Engineer: A proline begins a helix on our target, a bacterial DUF4160 domain-containing protein, and the binding site spans that helix and a neighboring strand.

The target sequence is: MPTIMRFSTSRLTIYPNEHGLPHFHLEFIDGDRCSVAIETLEILVGEVNPPKKMAEAIKWAVENQALLFAKWEEITR

The starting binder, a nanobody, is: EVQLVESGGGLVQPGGSLTLSCAASGFTVSDYIMAWYRQAPGKKRELVAFILDDGGTKYMDSVKGRFTISRDNAKNSVYLQMNSLRAEDTAVYYCAAIGMLPSDGSWGQGTLVTVSS

Predicted starting complex, target first:
Amino acid sequence: MPTIMRFSTSRLTIYPNEHGLPHFHLEFIDGDRCSVAIETLEILVGEVNPPKKMAEAIKWAVENQALLFAKWEEITR
Amino acid sequence: EVQLVESGGGLVQPGGSLTLSCAASGFTVSDYIMAWYRQAPGKKRELVAFILDDGGTKYMDSVKGRFTISRDNAKNSVYLQMNSLRAEDTAVYYCAAIGMLPSDGSWGQGTLVTVSS
């Protein structure tokens, strides 16, 4: 799995062979997981409780959207 | 029941200012990343600004230095101060809690901001 970034309690991954809206996955050490649209940061699939634990990853994702789009294109190709 | 009610939109001249308000019920805003989005006619909805649960803020490049997001935990409310408004800021503005965003596109009514010379 191509992990793009690791955070204190989660990791951000883009899987190969994905389609549709550009998105990444967040996987938390407590087992929660979701997929998140790169452009809007909305949750597409899954649930994270409490949602505030997404904060570290979302902050990074907003600052690195161009990198995430580039990685999406590279990895899902 | 979770509700977010946006208000404060209106018609304003270029260079003007508006303050948008977002009153939340059914949850505590300080437990969430709160954000403002906007959607201009015929355009995709875009993220404008967010405020982290610890109070840190981030803005899209086109609004940096002009817009300020803030939170009032006692009123369970979030605000967007918009200064130096431009025609391209014309849009319906939506308040949202990240992690509770509608996946089916069922956003609330929002509040319309029109910047017209």

How do they meet?

Analyst: Every structure and binding effect here is computed, not measured. Numbering runs sequentially along each chain, without an antibody scheme. The binder's CDR1 and CDR2 loops lie along the target helix, from Pro51 to Glu63. CDR3 touches target Ile58 on the helix and Glu42 on the strand, while the framework meets target Glu39, Thr40 and Leu41. Each variant is compared with the baseline, the best design so far.

Engineer: Binder Leu52, in CDR2, rests against target Lys59. Is Leu52 to Phe likely to hurt the interaction?

Analyst: No, predicted binding stays about the same, so the baseline stands. The ring takes over the Lys59 contact. Gains elsewhere, including a salt bridge from binder Arg45 to target Glu42, bring no clear benefit.

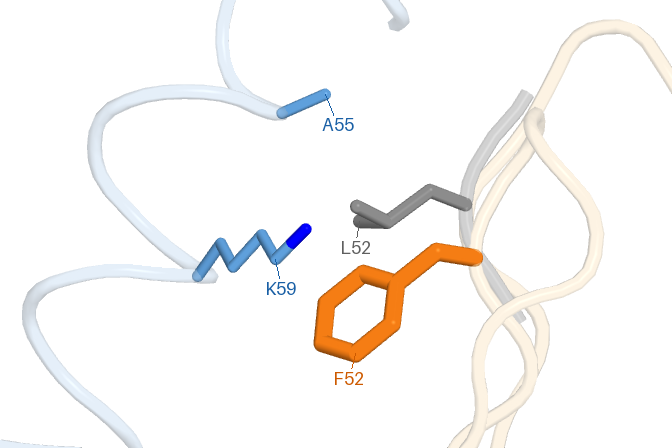
Binder Leu52 to Phe, with the old side chain gray, the new one orange, and target Ala55 and Lys59 blue. Each close-up shows one of several predicted models, with close polar atoms joined by dashes; the text goes by what most predictions agree on, which may be fewer bonds.

Engineer: In CDR3, binder Gly99 grazes target Ile43, Pro51 and Met54, while binder Pro102 has no lasting contact. Do Gly99 to Gln and Pro102 to Ala cost us anything?

Analyst: Yes, predicted binding drops, and neither is kept. The variant has no reliable placement on the target. Replacing glycine and proline alters backbone flexibility, so the loop's shape may be disturbed.

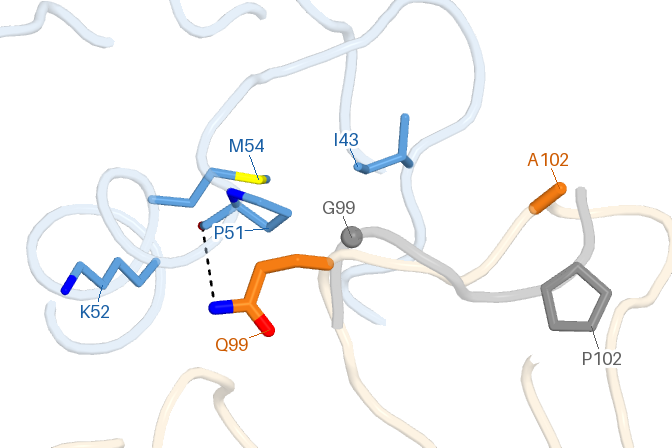
Binder Gly99 to Gln and Pro102 to Ala, with target Ile43, Pro51, Lys52 and Met54.

Engineer: Is Gly99 to Gln alone, at that lightly touching position, a neutral change?

Analyst: No, it is predicted to be detrimental and is set aside. The pose is again uncertain. Glutamine seems poorly accommodated when binder position 102 is proline or alanine.

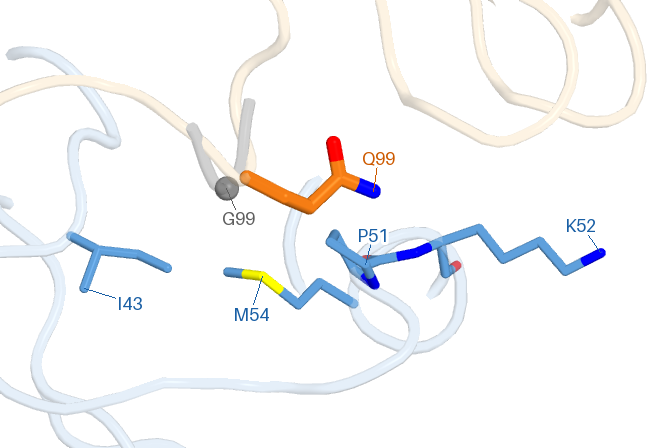
Binder Gly99 to Gln laid onto the baseline's pose, with target Ile43, Pro51, Lys52 and Met54.

Engineer: Binder Ser103, also in CDR3, only brushes target Glu42, Ile43 and Leu44. Does Ser103 to Arg strengthen binding?

Analyst: No, modelled binding is about the same, so serine stays. Arginine lies against target Ile43 and hydrogen-bonds to the backbone of target Gly46. The contacts don't explain why that yields no gain.

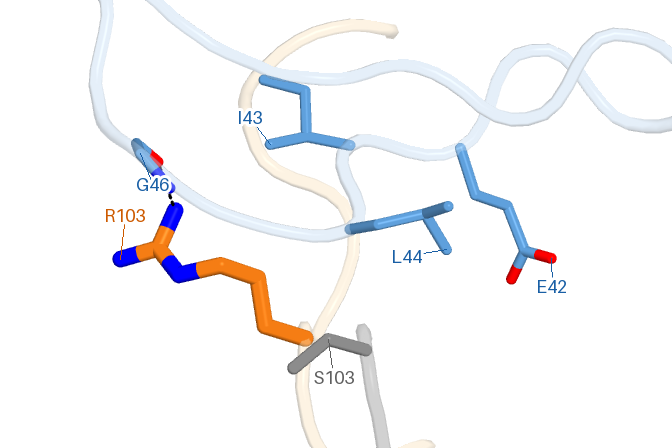
Binder Ser103 to Arg, with target Glu42, Ile43, Leu44 and Gly46.

Engineer: Suppose Leu52 to Trp replaces the binder leucine that meets target Lys59. What happens?

Analyst: Binding is expected to weaken, and the variant is dropped. No dependable pose emerges. Since phenylalanine is tolerated here, the larger double ring may exceed the room beside the helix.

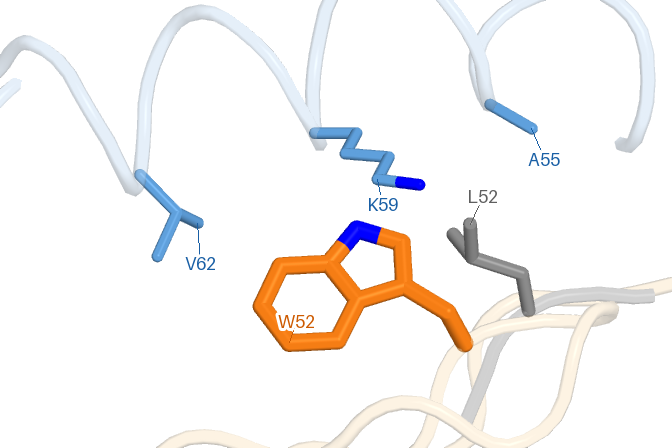
Binder Leu52 to Trp, with target Ala55, Lys59 and Val62.

Engineer: Binder Gly99 still just skims the target, and Pro102 has no steady partner. Do Gly99 to Gln and Pro102 to Arg together do anything at all?

Analyst: Yes, they strengthen predicted binding, and this becomes the baseline. Gln99 settles against target Pro51 and Met54. Arg102 lies along target Ile43 and hydrogen-bonds to the Gly46 backbone. Binder Leu101 gains a backbone-to-backbone hydrogen bond with target Ile43, and binder Ile98 reaches target Leu41. Because the glutamine alone is unfavorable, arginine probably anchors the loop in a way that lets it fit.

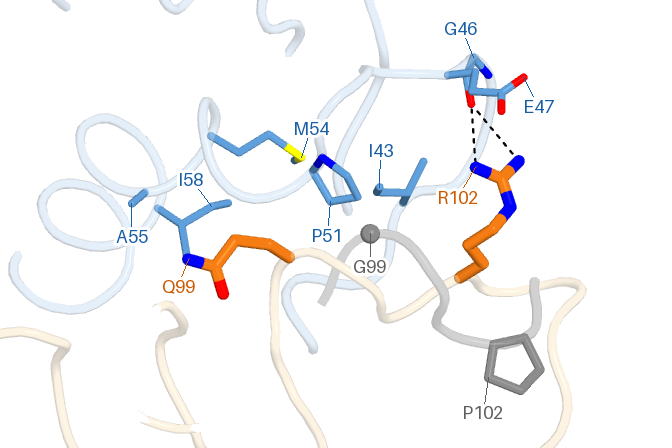
Binder Gly99 to Gln and Pro102 to Arg, with target Ile43, Gly46, Pro51 and Met54.

Engineer: Binder Asp31, in CDR1, now forms a salt bridge with target Lys52. Binder Ser103 touches target Glu42 and Leu44 and hydrogen-bonds to the Ile43 backbone. Are Asp31 to Arg and Ser103 to Lys likely to hurt?

Analyst: Yes, the predicted loss is large, so neither carries forward. There is no trustworthy pose. Arginine could repel target Lys52, and lysine may be too long to replace serine's hydrogen bonding, but the effects can't be separated.

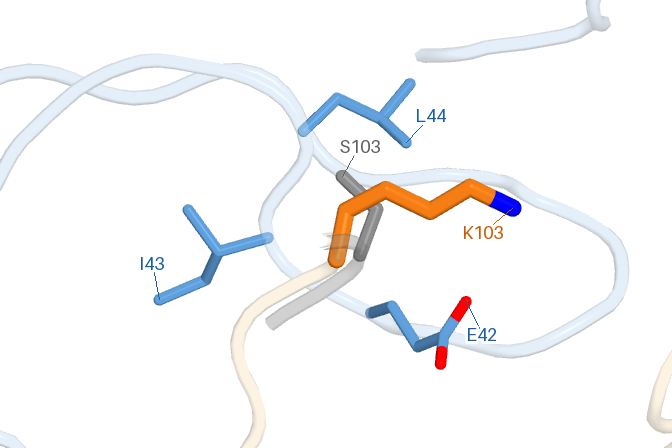
Binder Ser103 to Lys, with target Glu42, Ile43 and Leu44.

Engineer: Binder Tyr32, in CDR1, leans on target Pro51 and Lys52. Does Tyr32 to Gln cost us anything?

Analyst: Yes, computed binding falls, and tyrosine stays. Glutamine makes no persistent contact. Aromatic rings stack well against proline, and a flexible polar side chain probably cannot supply that flat surface.

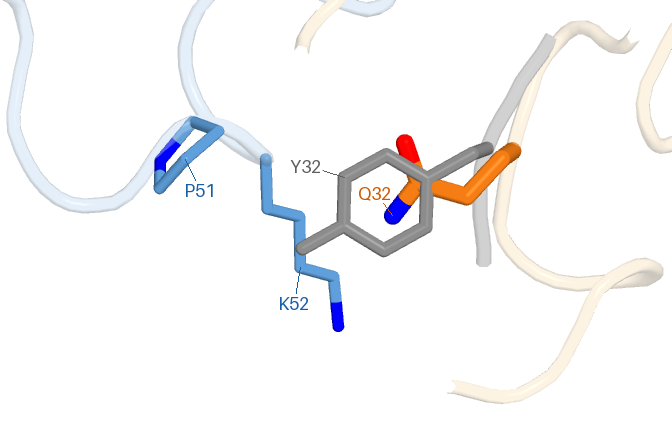
Binder Tyr32 to Gln, with target Pro51 and Lys52.

Engineer: Binder Ile98 sits against target Leu41 and Ile58, while binder Ser103 holds the strand around target Ile43. Is combining Ile98 to Arg with Ser103 to Arg neutral?

Analyst: No, it is predicted to be very detrimental and is discarded. The complex has no well-defined arrangement. Placing a charge against hydrophobic residues is a plausible cause. However, the earlier tolerance of Arg103 comes from a loop with looser strand contacts, so either substitution could matter.

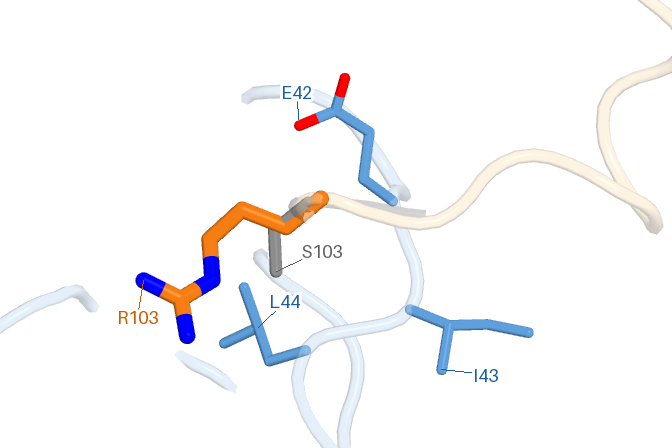
Binder Ser103 to Arg, with target Glu42, Ile43 and Leu44.

Engineer: Binder Leu52 still contacts target Lys59. Does Leu52 to Phe strengthen binding on this baseline?

Analyst: Yes, modelled binding strengthens, and Phe52 joins the baseline. The ring touches target Val62 as well as Lys59, although binder Ile98 loses target Leu41. The same substitution is neutral in the starting design, so the altered CDR3 may position the binder to make better use of the ring.

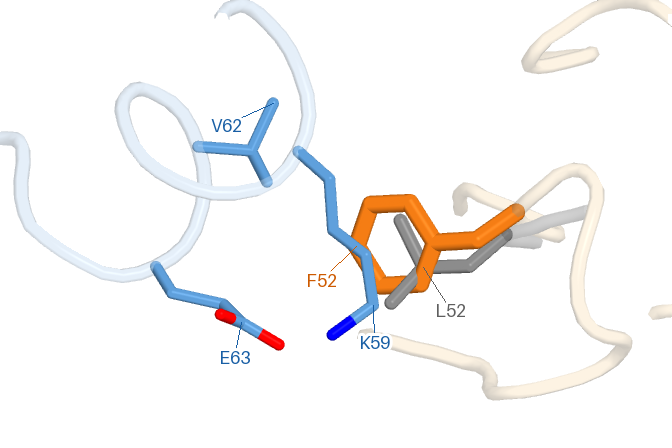
Binder Leu52 to Phe, with target Lys59, Val62 and Glu63.

Engineer: Binder Arg102 engages target Ile43 and the Gly46 backbone. Suppose we introduce Arg102 to Ala. What happens?

Analyst: Binding is expected to weaken sharply, so arginine remains. Alanine scarcely reaches target Glu42 and Ile43, and the Gly46 bond disappears. Binder Ser103 also loses a hydrogen bond to target Ile43. This variant isolates the arginine side chain, which appears to support neighboring contacts as well as its own.

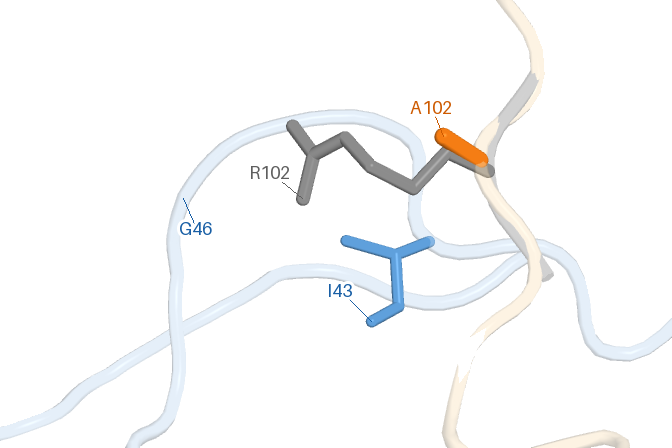
Binder Arg102 to Ala, with target Ile43 and Gly46.

Engineer: Binder Gln99 nestles against target Pro51, Met54 and Ala55, and binder Arg102 holds target Ile43 and Gly46. Do Gln99 to Tyr and Arg102 to Ile do anything to binding?

Analyst: Yes, they greatly weaken it in the prediction, and both are dropped. Tyrosine extends to target Lys52 and Ile58, but isoleucine only grazes target Ile43, and binder Asp31 loses its salt bridge. Losing arginine could account for much of this, given the alanine result, so tyrosine's own effect is unclear.

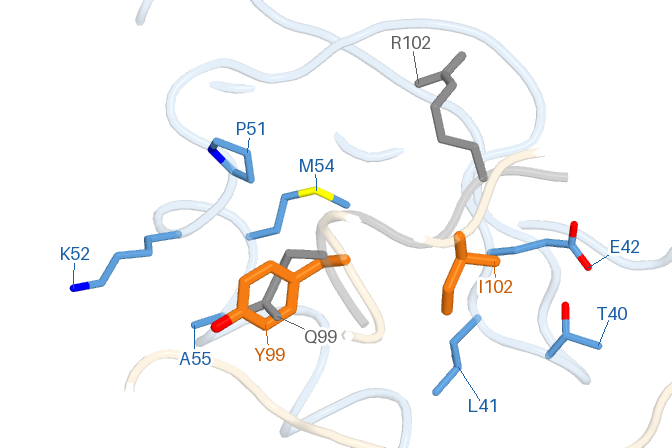
Binder Gln99 to Tyr and Arg102 to Ile, with target Glu42, Pro51, Lys52, Met54 and Ala55.

Engineer: Binder Ile33, in CDR1, touches target Ala55, Ile58 and Lys59. Binder Leu101 meets target Glu42 and pairs with the Ile43 backbone. Are Ile33 to Val and Leu101 to Val likely to hurt?

Analyst: No, they are predicted to help, and both enter the baseline. Val33 keeps only target Ile58, while Val101 preserves leucine's contacts. Binder Leu47 gains target Thr40 and Leu41, and binder Phe52 gains target Glu63. Smaller side chains may let the surfaces settle closer, though neither substitution can be credited alone.

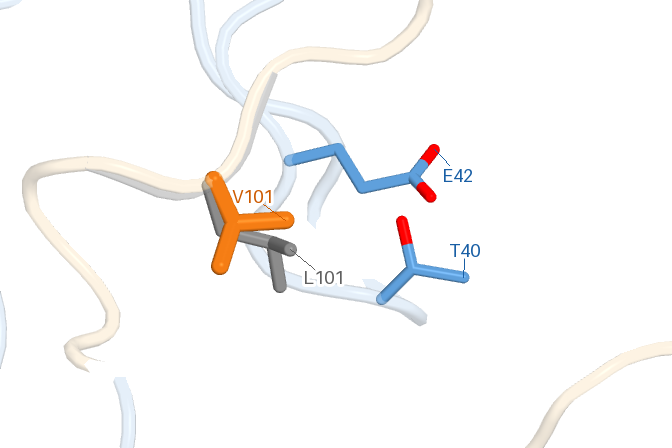
Binder Leu101 to Val, with target Thr40 and Glu42.

Engineer: Binder Val101 contacts target Glu42 and Ile43, next to binder Arg102 with its bond to target Gly46. Do Val101 to Ile and Arg102 to Pro cost us anything?

Analyst: Yes, a great deal of predicted binding, so the baseline holds. No convincing pose remains. Proline cannot make arginine's hydrogen bond and restricts the backbone, making it the likelier cause, though isoleucine may contribute.

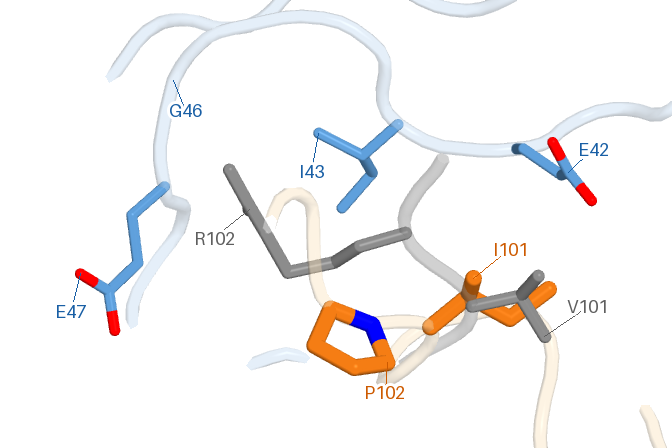
Binder Val101 to Ile and Arg102 to Pro, with target Glu42, Ile43, Gly46 and Glu47.

Engineer: Binder Phe50, in CDR2, covers target Leu41 and Val62, and binder Gln99 meets target Pro51, Met54 and Ala55. Is Phe50 to Lys with Gln99 to Tyr neutral?

Analyst: No, the computed effect is strongly detrimental, and neither is retained. The binder's placement is unresolved. Lysine would put a charge on a hydrophobic patch, and tyrosine may crowd the start of the helix, but their shares are unknown.

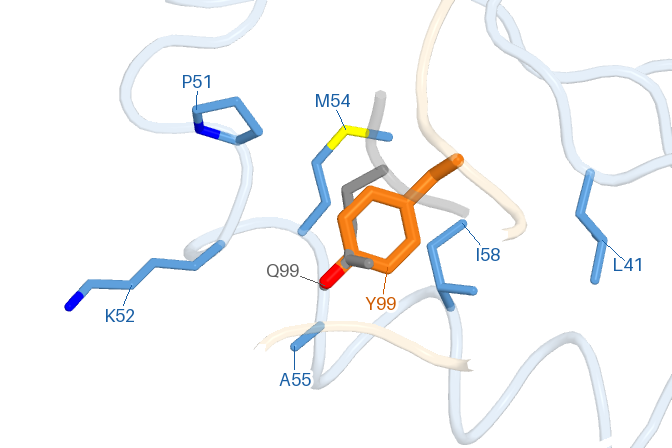
Binder Gln99 to Tyr, with target Pro51, Lys52, Met54, Ala55 and Ile58.

Engineer: Binder Val33 touches target Ile58. Binder Lys58, in CDR2, rests on target Val62 and hydrogen-bonds to its backbone. Do Val33 to Met and Lys58 to Val strengthen binding?

Analyst: No, modelled binding gets much weaker, leaving the baseline unchanged. Methionine adds target Ala55, and valine still touches target Val62 but loses the hydrogen bond. Despite some gains elsewhere, binder Asp31 and Tyr32 no longer press against target Lys52. The missing bond or extra bulk in CDR1 could be responsible.

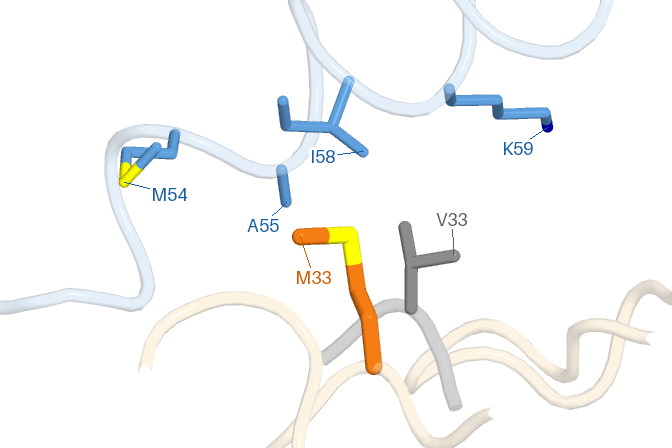
Binder Val33 to Met, with target Met54, Ala55, Ile58 and Lys59.

Engineer: Binder Tyr32 lies against target Pro51 and Lys52, and binder Ile98 against target Leu41 and Ile58. Suppose we introduce Tyr32 to Val and Ile98 to Leu. What happens?

Analyst: Binding is expected to weaken greatly, so neither is adopted. Leucine keeps isoleucine's partners, but valine has no stable contact, and binder Asp54 loses its packing against target Lys59. Together with the Gln32 result, that suggests the missing ring matters, without excluding a cost from leucine.

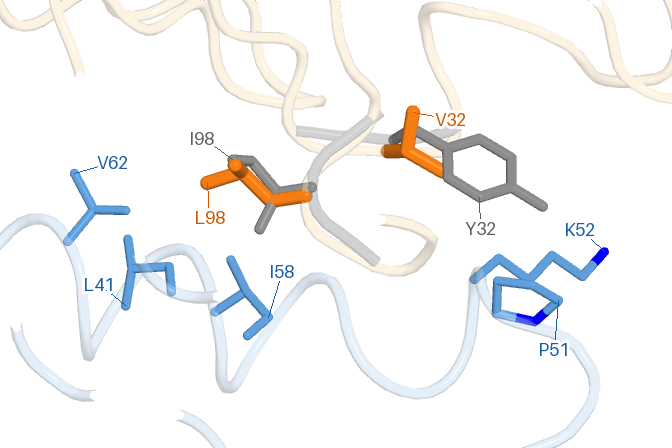
Binder Tyr32 to Val and Ile98 to Leu, with target Leu41, Pro51, Lys52 and Ile58.

Engineer: Which design comes out best overall?

Analyst: The one carrying Ile33 to Val, Leu52 to Phe, Gly99 to Gln, Leu101 to Val and Pro102 to Arg. Its predicted binding is far better than the starting design's, and its interface is modelled with confidence.

Its sequence is: EVQLVESGGGLVQPGGSLTLSCAASGFTVSDYVMAWYRQAPGKKRELVAFIFDDGGTKYMDSVKGRFTISRDNAKNSVYLQMNSLRAEDTAVYYCAAIQMVRSDGSWGQGTLVTVSS

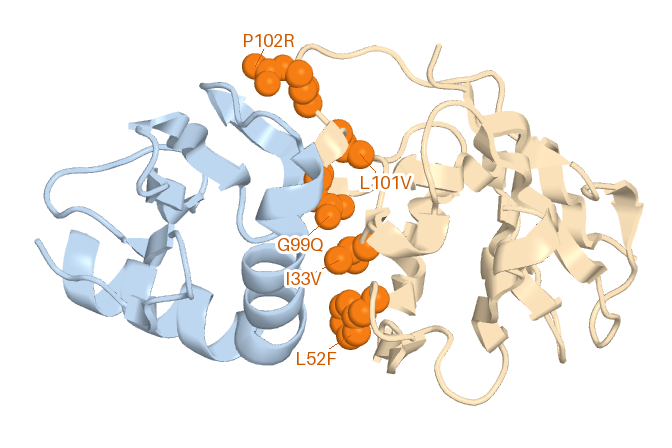
The final complex, with the target pale blue, the binder pale orange, and side chains that differ from the start as orange spheres.

Engineer: What does this target want from a binder?

Analyst: Along the strand, the predictions favor a CDR3 that hydrogen-bonds to the target's backbone. Binder Val101 and Ser103 pair with target Ile43, and binder Arg102 reaches target Gly46. That long hydrogen-bond donor has the clearest support, and binder Gln99 appears in improved designs only alongside it.

Along the helix, they favor an aromatic ring at binder position 32 against target Pro51, with acidic binder residues Asp31 and Asp54 facing target Lys52 and Lys59. The hydrophobic patch of target Leu41, Ile58 and Val62 is covered by compact binder Val33 and Ile98 and aromatic binder Phe50 and Phe52, while binder Lys58 bonds to the target's Val62 backbone.

They disfavor removing binder Arg102 or Tyr32, or enlarging binder position 52 to tryptophan. Positive charges facing the hydrophobic patch or target Lys52 also look unfavorable, though that evidence comes from paired substitutions. Extra contacts alone do not ensure better predicted binding, and a substitution that is neutral or harmful in one design can belong in a better one once other positions change.